Student: The site is mostly beta strands, with greasy and aromatic side chains beside charged ones. How does a nanobody cover such a surface while satisfying its polar groups?

Tutor: That is the problem posed by this target, a DUF3426 domain-containing protein from unclassified Candidatus Rokubacteria. Every structure and binding outcome we discuss is computed, not measured.

Student: Here is the target: MRARALPLALVLLVLAAGAARAQNFGGARPEERLFSIQSETARTPSGDAVVRGFVENRGDAWVTRVVLLVEGLDAAGRVVGWAYVPVGGEIGPGARDWFDARAPALGATFRVRVHSFEYLPRGGG

And the starting nanobody, numbered sequentially along its chain: QVQLVESGGGSVQAGGSLRLSCAASGNTLSTYVVGWFRQAPGKEREGVAALAAKYGATYYADSVKGRFTVSLDNAKNTVYLQMNSLKPEDTALYYCAALKPKSPYEFVGFSDFKYWGQGTQVTVSA

Modelled complex:
Amino acid sequence: MRARALPLALVLLVLAAGAARAQNFGGARPEERLFSIQSETARTPSGDAVVRGFVENRGDAWVTRVVLLVEGLDAAGRVVGWAYVPVGGEIGPGARDWFDARAPALGATFRVRVHSFEYLPRGGG
Amino acid sequence: QVQLVESGGGSVQAGGSLRLSCAASGNTLSTYVVGWFRQAPGKEREGVAALAAKYGATYYADSVKGRFTVSLDNAKNTVYLQMNSLKPEDTALYYCAALKPKSPYEFVGFSDFKYWGQGTQVTVSA
Repeated sequence: MRARALPLALVLLVLAAGAARAQNFGGARPEERLFSIQSETARTPSGDAVVRGFVENRGDAWVTRVVLLVEGLDAAGRVVGWAYVPVGGEIGPGARDWFDARAPALGATFRVRVHSFEYLPRGGG
Repeated sequence: QVQLVESGGGSVQAGGSLRLSCAASGNTLSTYVVGWFRQAPGKEREGVAALAAKYGATYYADSVKGRFTVSLDNAKNTVYLQMNSLKPEDTALYYCAALKPKSPYEFVGFSDFKYWGQGTQVTVSA
């Protein structure tokens, strides 16, 4: 399933690129360096959050079944909730795909990381 | 309605292991999101791990990732929290809790859990 939404003309960039150095976040996986995520949070009139952006495949192989983990954080940085967000389709080397996730109004900021993915052994060709 | 009873708490030295159990009656846990929470004295209760068995998905707080594992035994209607490599900062009263989801894609908020156990104490000495 593909999530398609028009990006806001925003560029509020929170890049995780290159952040793998010395991070000991409970067993962070080396494959997290294979992806770059850019995201922003917008609010609906009801106050719900819409967390959206792009996930980029930095690796040499096609991937599929990418699932993102979206965590809501309170002002102290504590996790107040989570969701898994599948990114539909296949993402080629150097390509990116759009994602869009809705969360309830928690008064929180959000953190997005890749949870899982699969290599596509037959190639995207 | 579901009733939850935790067990398996106790005292252990740092580096040790414990397995907590959350046995349920009144309904089957496989249709719930089951979370483990902990509260140390003088601190706010925090979410530790969760299992959404319907989706085959688990969540772990960064502070326990790689050390704790949550699982479900459907036949016993019991969720386990396996805690390895325990540290003194893991000392807390541990609770299991359950949330009946309303839709497949909803955000799981830790404040939305409705059914709670009474808690089981875990003490980790240096």

Each step modifies the baseline, the best design so far. With Lys54Ile in CDR2, is the binder predicted to become less sticky?

Tutor: Yes, less sticky in the prediction. Neither side chain steadily touches the target. The pose shifts, bringing binder Val33 against target Trp82 and taking binder Asp62 away from the like charge of target Glu71. These contacts don't explain the loss.

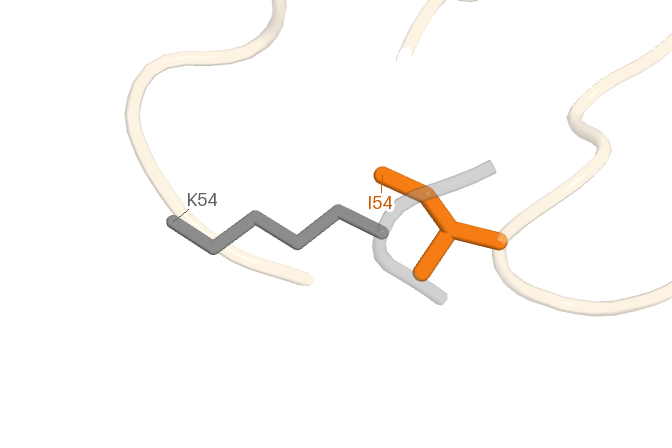
Lys54Ile, with no target residue near enough to draw; close-ups show old side chains in gray, new ones in orange and target residues in blue. Only one of the repeated predictions is pictured each time, with dashes for its possible hydrogen bonds; the discussion ignores those that don't recur across predictions.

Student: Is Phe110Met, in CDR3, a stronger predicted binder than the baseline?

Tutor: No, far weaker, with no reliable pose predicted. Binder Phe110 rests against target Val79, Val80 and Trp82, and its backbone hydrogen-bonds to that of Val80. Flexible methionine probably cannot replace a flat ring there.

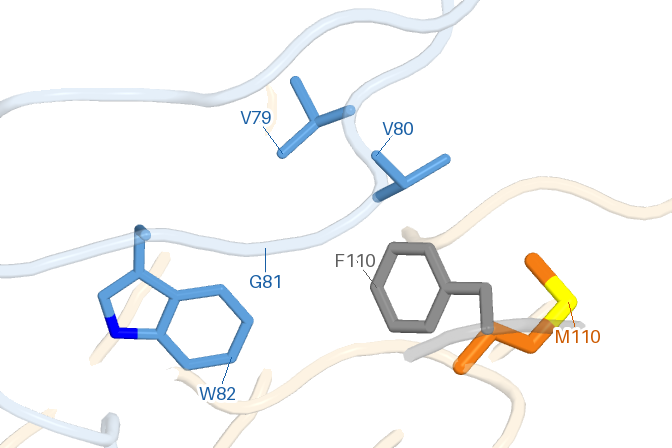
Phe110Met beside target Val79, Val80, Gly81 and Trp82.

Student: Does Phe110Trp make the modelled association less stable?

Tutor: No, it is predicted to become more stable. Tryptophan keeps the backbone bond and the packing against target Val80 and Trp82, and trades packing on Val79 for a hydrogen bond to its backbone. The indole NH, a donor phenylalanine lacks, plausibly explains the gain. This becomes the baseline.

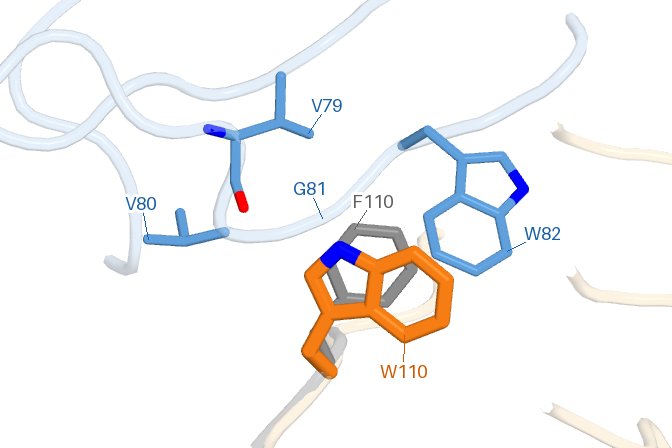
Phe110Trp beside target Val79, Val80, Gly81 and Trp82.

Student: With Ala50Arg and Tyr59Phe in CDR2, plus Phe107Lys in CDR3, does predicted stickiness fall?

Tutor: Yes, sharply, and the model finds no convincing pose. In the baseline, Ala50 touches target Trp82, Tyr59 hydrogen-bonds to target Glu71, and Phe107 nestles among target residues including Trp82, Ala83, Pro104 and Leu106. Adding charges at nonpolar contacts could hurt, as could removing the hydroxyl, but we cannot separate them.

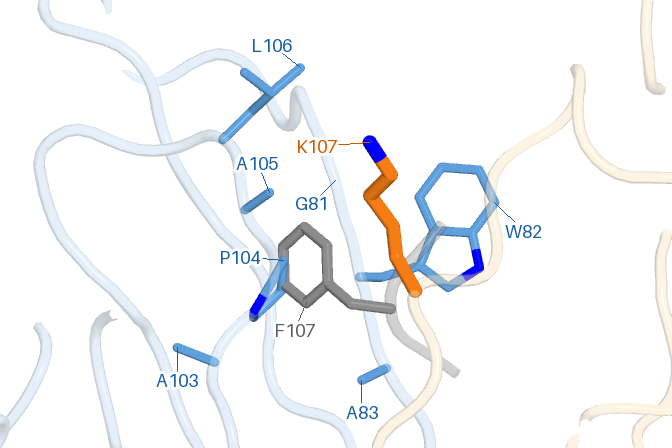
Phe107Lys among target residues including Trp82, Ala83, Pro104 and Leu106.

Student: Is Tyr59Val expected to bind more strongly than the baseline?

Tutor: No, the prediction is much weaker. Tyrosine lies against target Leu69, Glu71 and Trp82 while hydrogen-bonding to Glu71; valine reaches only Trp82. The pose also shifts, parting binder Tyr105 from target Tyr84 and placing binder Lys65 near the like-charged target Arg111. Valine seems too short, and it has no hydrogen-bond donor on its side chain.

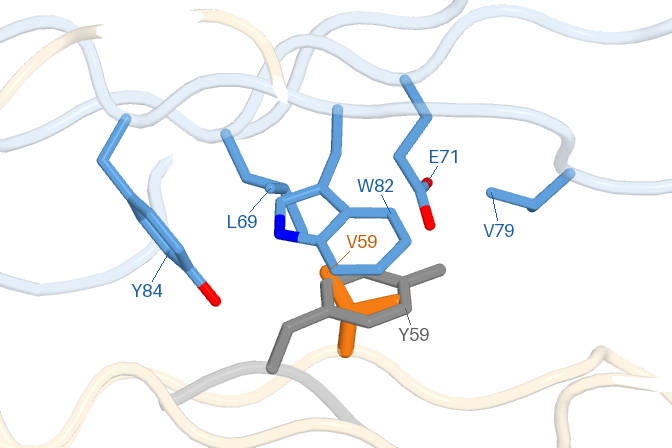
Tyr59Val with target Leu69, Glu71, Trp82 and Tyr84.

Student: Does Tyr59Lys, with Gly109Asn and Ser111Pro in CDR3, destabilize the predicted complex?

Tutor: Yes, the computed association is far less stable, with no trustworthy pose. Gly109 only grazes the target and Ser111 makes no lasting contact, so losing Tyr59 is a natural suspect, even though lysine might pair with target Glu71. The other substitutions could also distort the loop.

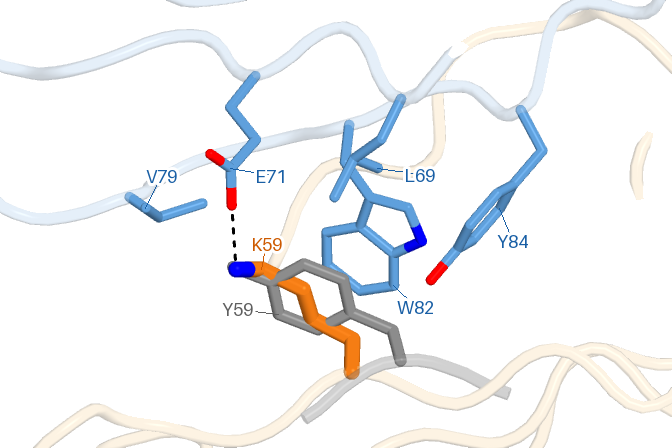
Tyr59Lys with target Leu69, Glu71, Trp82 and Tyr84.

Student: With Ala50Gln, Tyr105Asn and Trp110Tyr, is the binder predicted to be less sticky?

Tutor: Yes, much less, and its predicted placement becomes uncertain. Glutamine may crowd target Trp82, asparagine removes the CDR3 ring lying against target Tyr84 and Pro86, and tyrosine may miss tryptophan's bond to target Val79. No single one can be blamed.

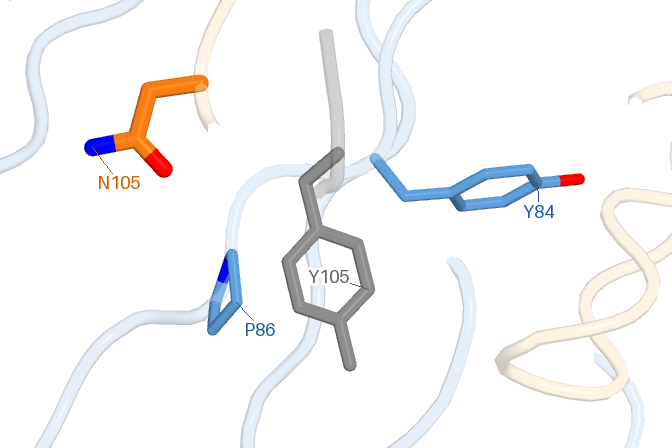
Tyr105Asn near target Tyr84 and Pro86, with the variant laid onto the baseline's pose.

Student: Is Ser111Arg a stronger binder in the model?

Tutor: No, it is predicted to be about equivalent. Neither serine nor arginine holds a steady contact with the target, which fits the lack of change. The baseline keeps serine.

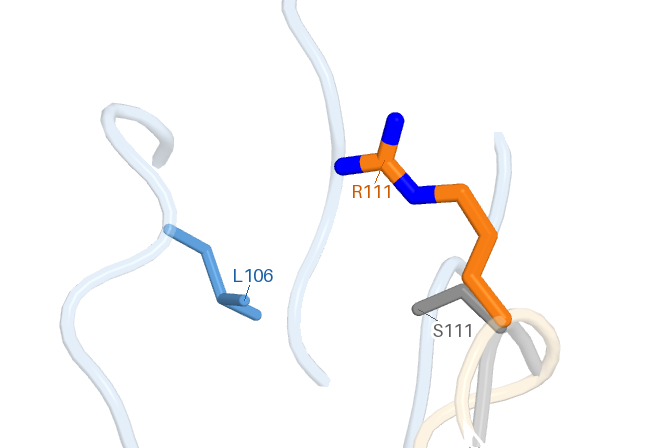
Ser111Arg near target Leu106.

Student: Do Glu106Phe and Trp110Phe, both in CDR3, make the computed association less stable?

Tutor: Yes, far less stable in the prediction. Binder position 106 only brushes target Trp82 and Ala83 either way. Phenylalanine at 110 still packs along the strand but loses the bond to target Val79, and the pose shifts, separating binder Tyr105 from target Tyr84. Undoing the earlier gain probably contributes, though Glu106Phe may too.

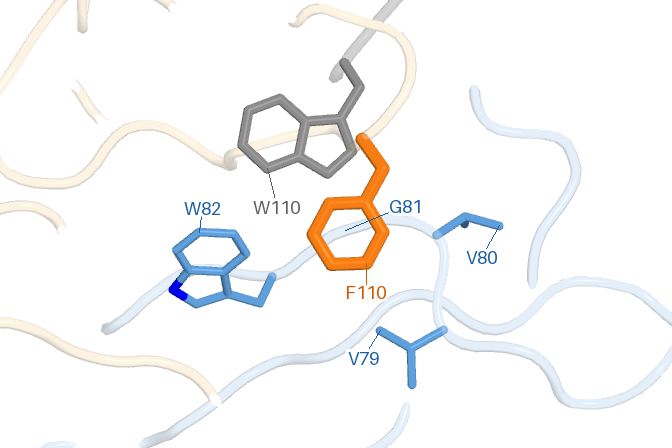
Trp110Phe beside target Val79, Val80, Gly81 and Trp82.

Student: With Tyr59Ser and, in CDR3, Val108Ile, does the modelled binder lose stickiness?

Tutor: Yes, a great deal, and no dependable pose is predicted. Serine keeps a hydroxyl but probably cannot reach target Glu71 or cover Leu69. Val108 sits against target Trp82 and pairs with its backbone; isoleucine's own effect there is unresolved.

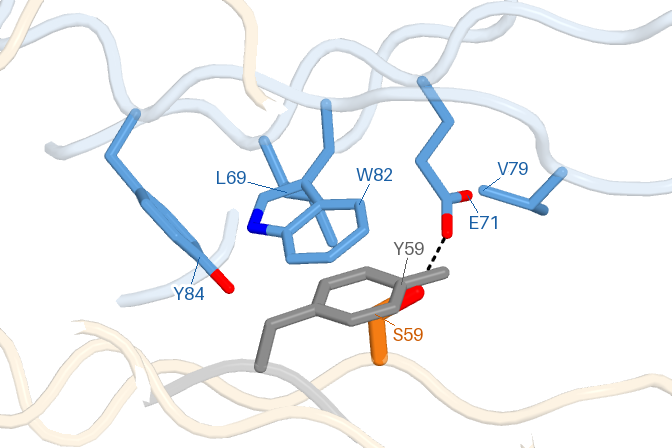
Tyr59Ser with target Leu69, Glu71, Trp82 and Tyr84.

Student: Is the Gly109Ala and Ser111Arg variant predicted to bind more strongly?

Tutor: Yes, far more strongly by prediction. Alanine, like glycine, only skims target Val80, Gly81 and Leu106, but binder Arg111 now leans on Leu106. Since Ser111Arg alone changed little, alanine appears to matter, by itself or with arginine, perhaps by stiffening the loop. Both enter the baseline.

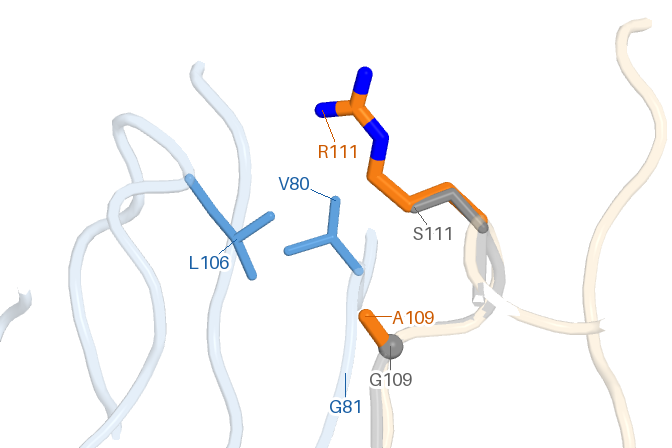
Gly109Ala and Ser111Arg near target Val80, Gly81 and Leu106.

Student: Do Ala52Met and Lys54Ile in CDR2, with Pro101Leu in CDR3, make the predicted association less stable?

Tutor: No, it is computed to be more stable. Met52 reaches target Trp82 and Tyr84, where alanine had no steady contact. Binder Tyr55 also gains contact with target Tyr84, and Tyr59 with target Val79. Positions 54 and 101 stay out of regular contact. Methionine's fit against the rings is an appealing explanation, but it isn't isolated. All three are carried forward.

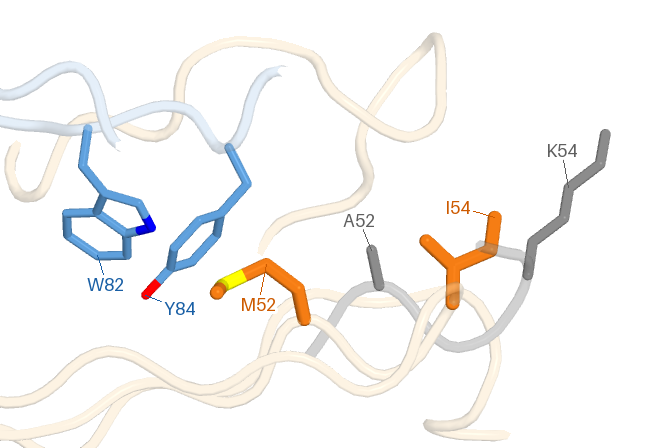
Ala52Met and Lys54Ile, with target Trp82 and Tyr84.

Student: With Tyr59Leu, Val108Leu and Trp110Lys, is the binder expected to become less sticky?

Tutor: Yes, far less sticky in the model, which cannot settle on a pose. Leucine at 59 cannot hydrogen-bond to target Glu71, leucine at 108 changes the shape meeting target Trp82, and lysine replaces the ring beside target Val80 with a charge. Any of these could contribute.

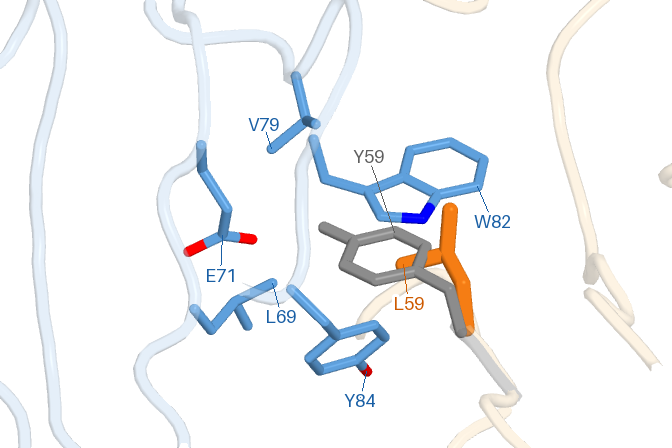
Tyr59Leu near target Leu69, Glu71 and Trp82, with the variant laid onto the baseline's pose.

Student: Is Tyr59Asp with Val108Ile a stronger predicted binder?

Tutor: No, it is predicted to be much weaker, and the pose moves. Ile108 retains valine's packing and backbone bond with target Trp82. Asp59 loses tyrosine's contacts and puts a negative charge near target Glu71, making it the likelier cause.

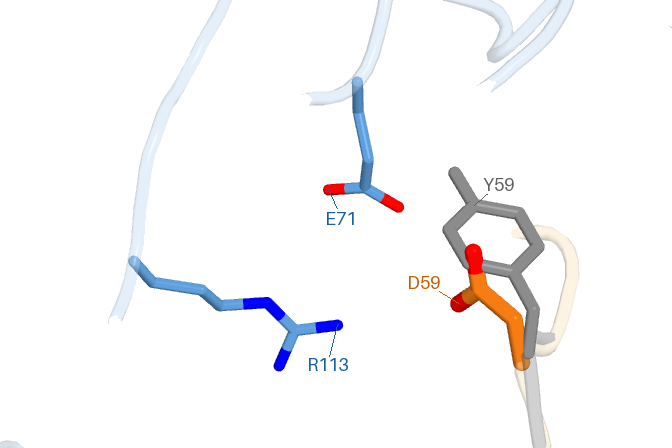
Tyr59Asp near target Glu71 and Arg113, with the old binder laid onto the new pose.

Student: Does Tyr59Gln make the modelled association less stable?

Tutor: Yes, the predicted stability drops greatly. Glutamine touches only target Trp82, giving up Leu69, Val79 and Glu71. It can donate hydrogen bonds, yet makes none to Glu71, suggesting that tyrosine's reach and rigid ring matter alongside its polarity.

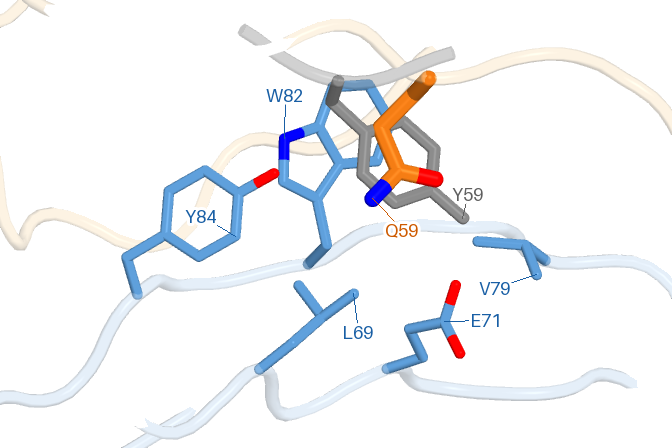
Tyr59Gln with target Leu69, Glu71, Val79 and Trp82.

Student: With Val108Trp, does predicted stickiness decrease?

Tutor: Yes, the modelled loss is large, with no credible pose remaining. Valine fits against target Trp82 while their backbones hydrogen-bond. A bulky indole probably leaves too little room for that close pairing.

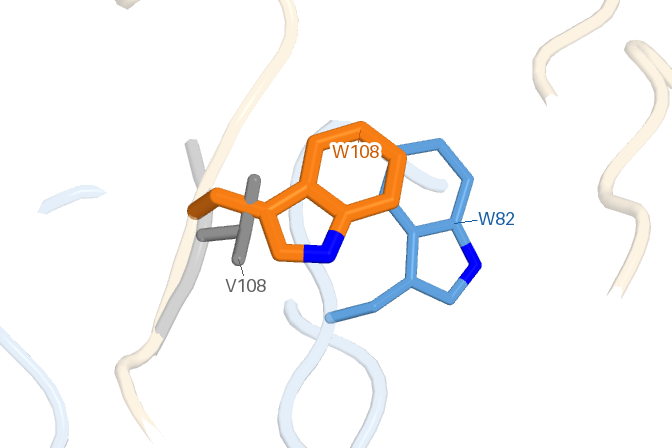
Val108Trp beside target Trp82.

Student: Which design comes out best overall?

Tutor: The one carrying Ala52Met, Lys54Ile, Pro101Leu, Gly109Ala, Phe110Trp and Ser111Arg. It is predicted to bind far better than the start, with a confidently modelled interface.

Its sequence is: QVQLVESGGGSVQAGGSLRLSCAASGNTLSTYVVGWFRQAPGKEREGVAALMAIYGATYYADSVKGRFTVSLDNAKNTVYLQMNSLKPEDTALYYCAALKLKSPYEFVAWRDFKYWGQGTQVTVSA

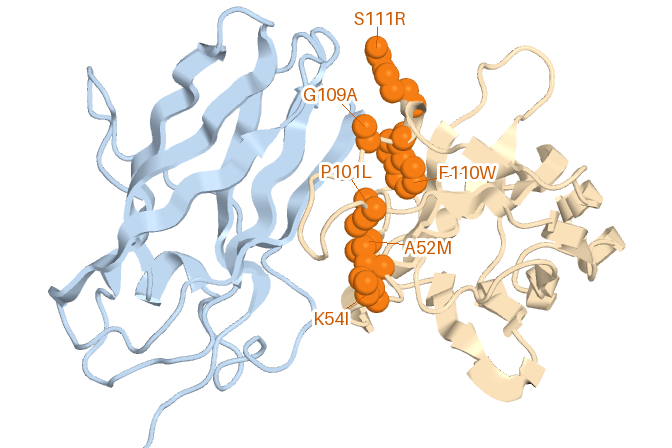
The final complex, with the target pale blue, the binder pale orange and side chains that differ from the start as orange spheres.

Student: So what does this target want from a binder?

Tutor: The predictions favor covering the target strand from Val79 to Tyr84, centered on Trp82, while hydrogen-bonding to its backbone through binder Thr58, Val108 and Trp110. At binder position 59 they favor tyrosine, combining a ring with a donor for target Glu71. At 110 they favor tryptophan, which both packs and bonds to the target backbone, and at 108 a compact nonpolar side chain such as valine.

Binder Ala50, Tyr105 and Phe107 supply further packing, though they were only changed in combination. Ala109 with Arg111 is favored beside target Leu106, and Met52 against target Trp82 and Tyr84 belongs to a favorable set. The predictions argue against giving up the rings at 59 or 110, placing an acid near target Glu71, or forcing bulk into position 108.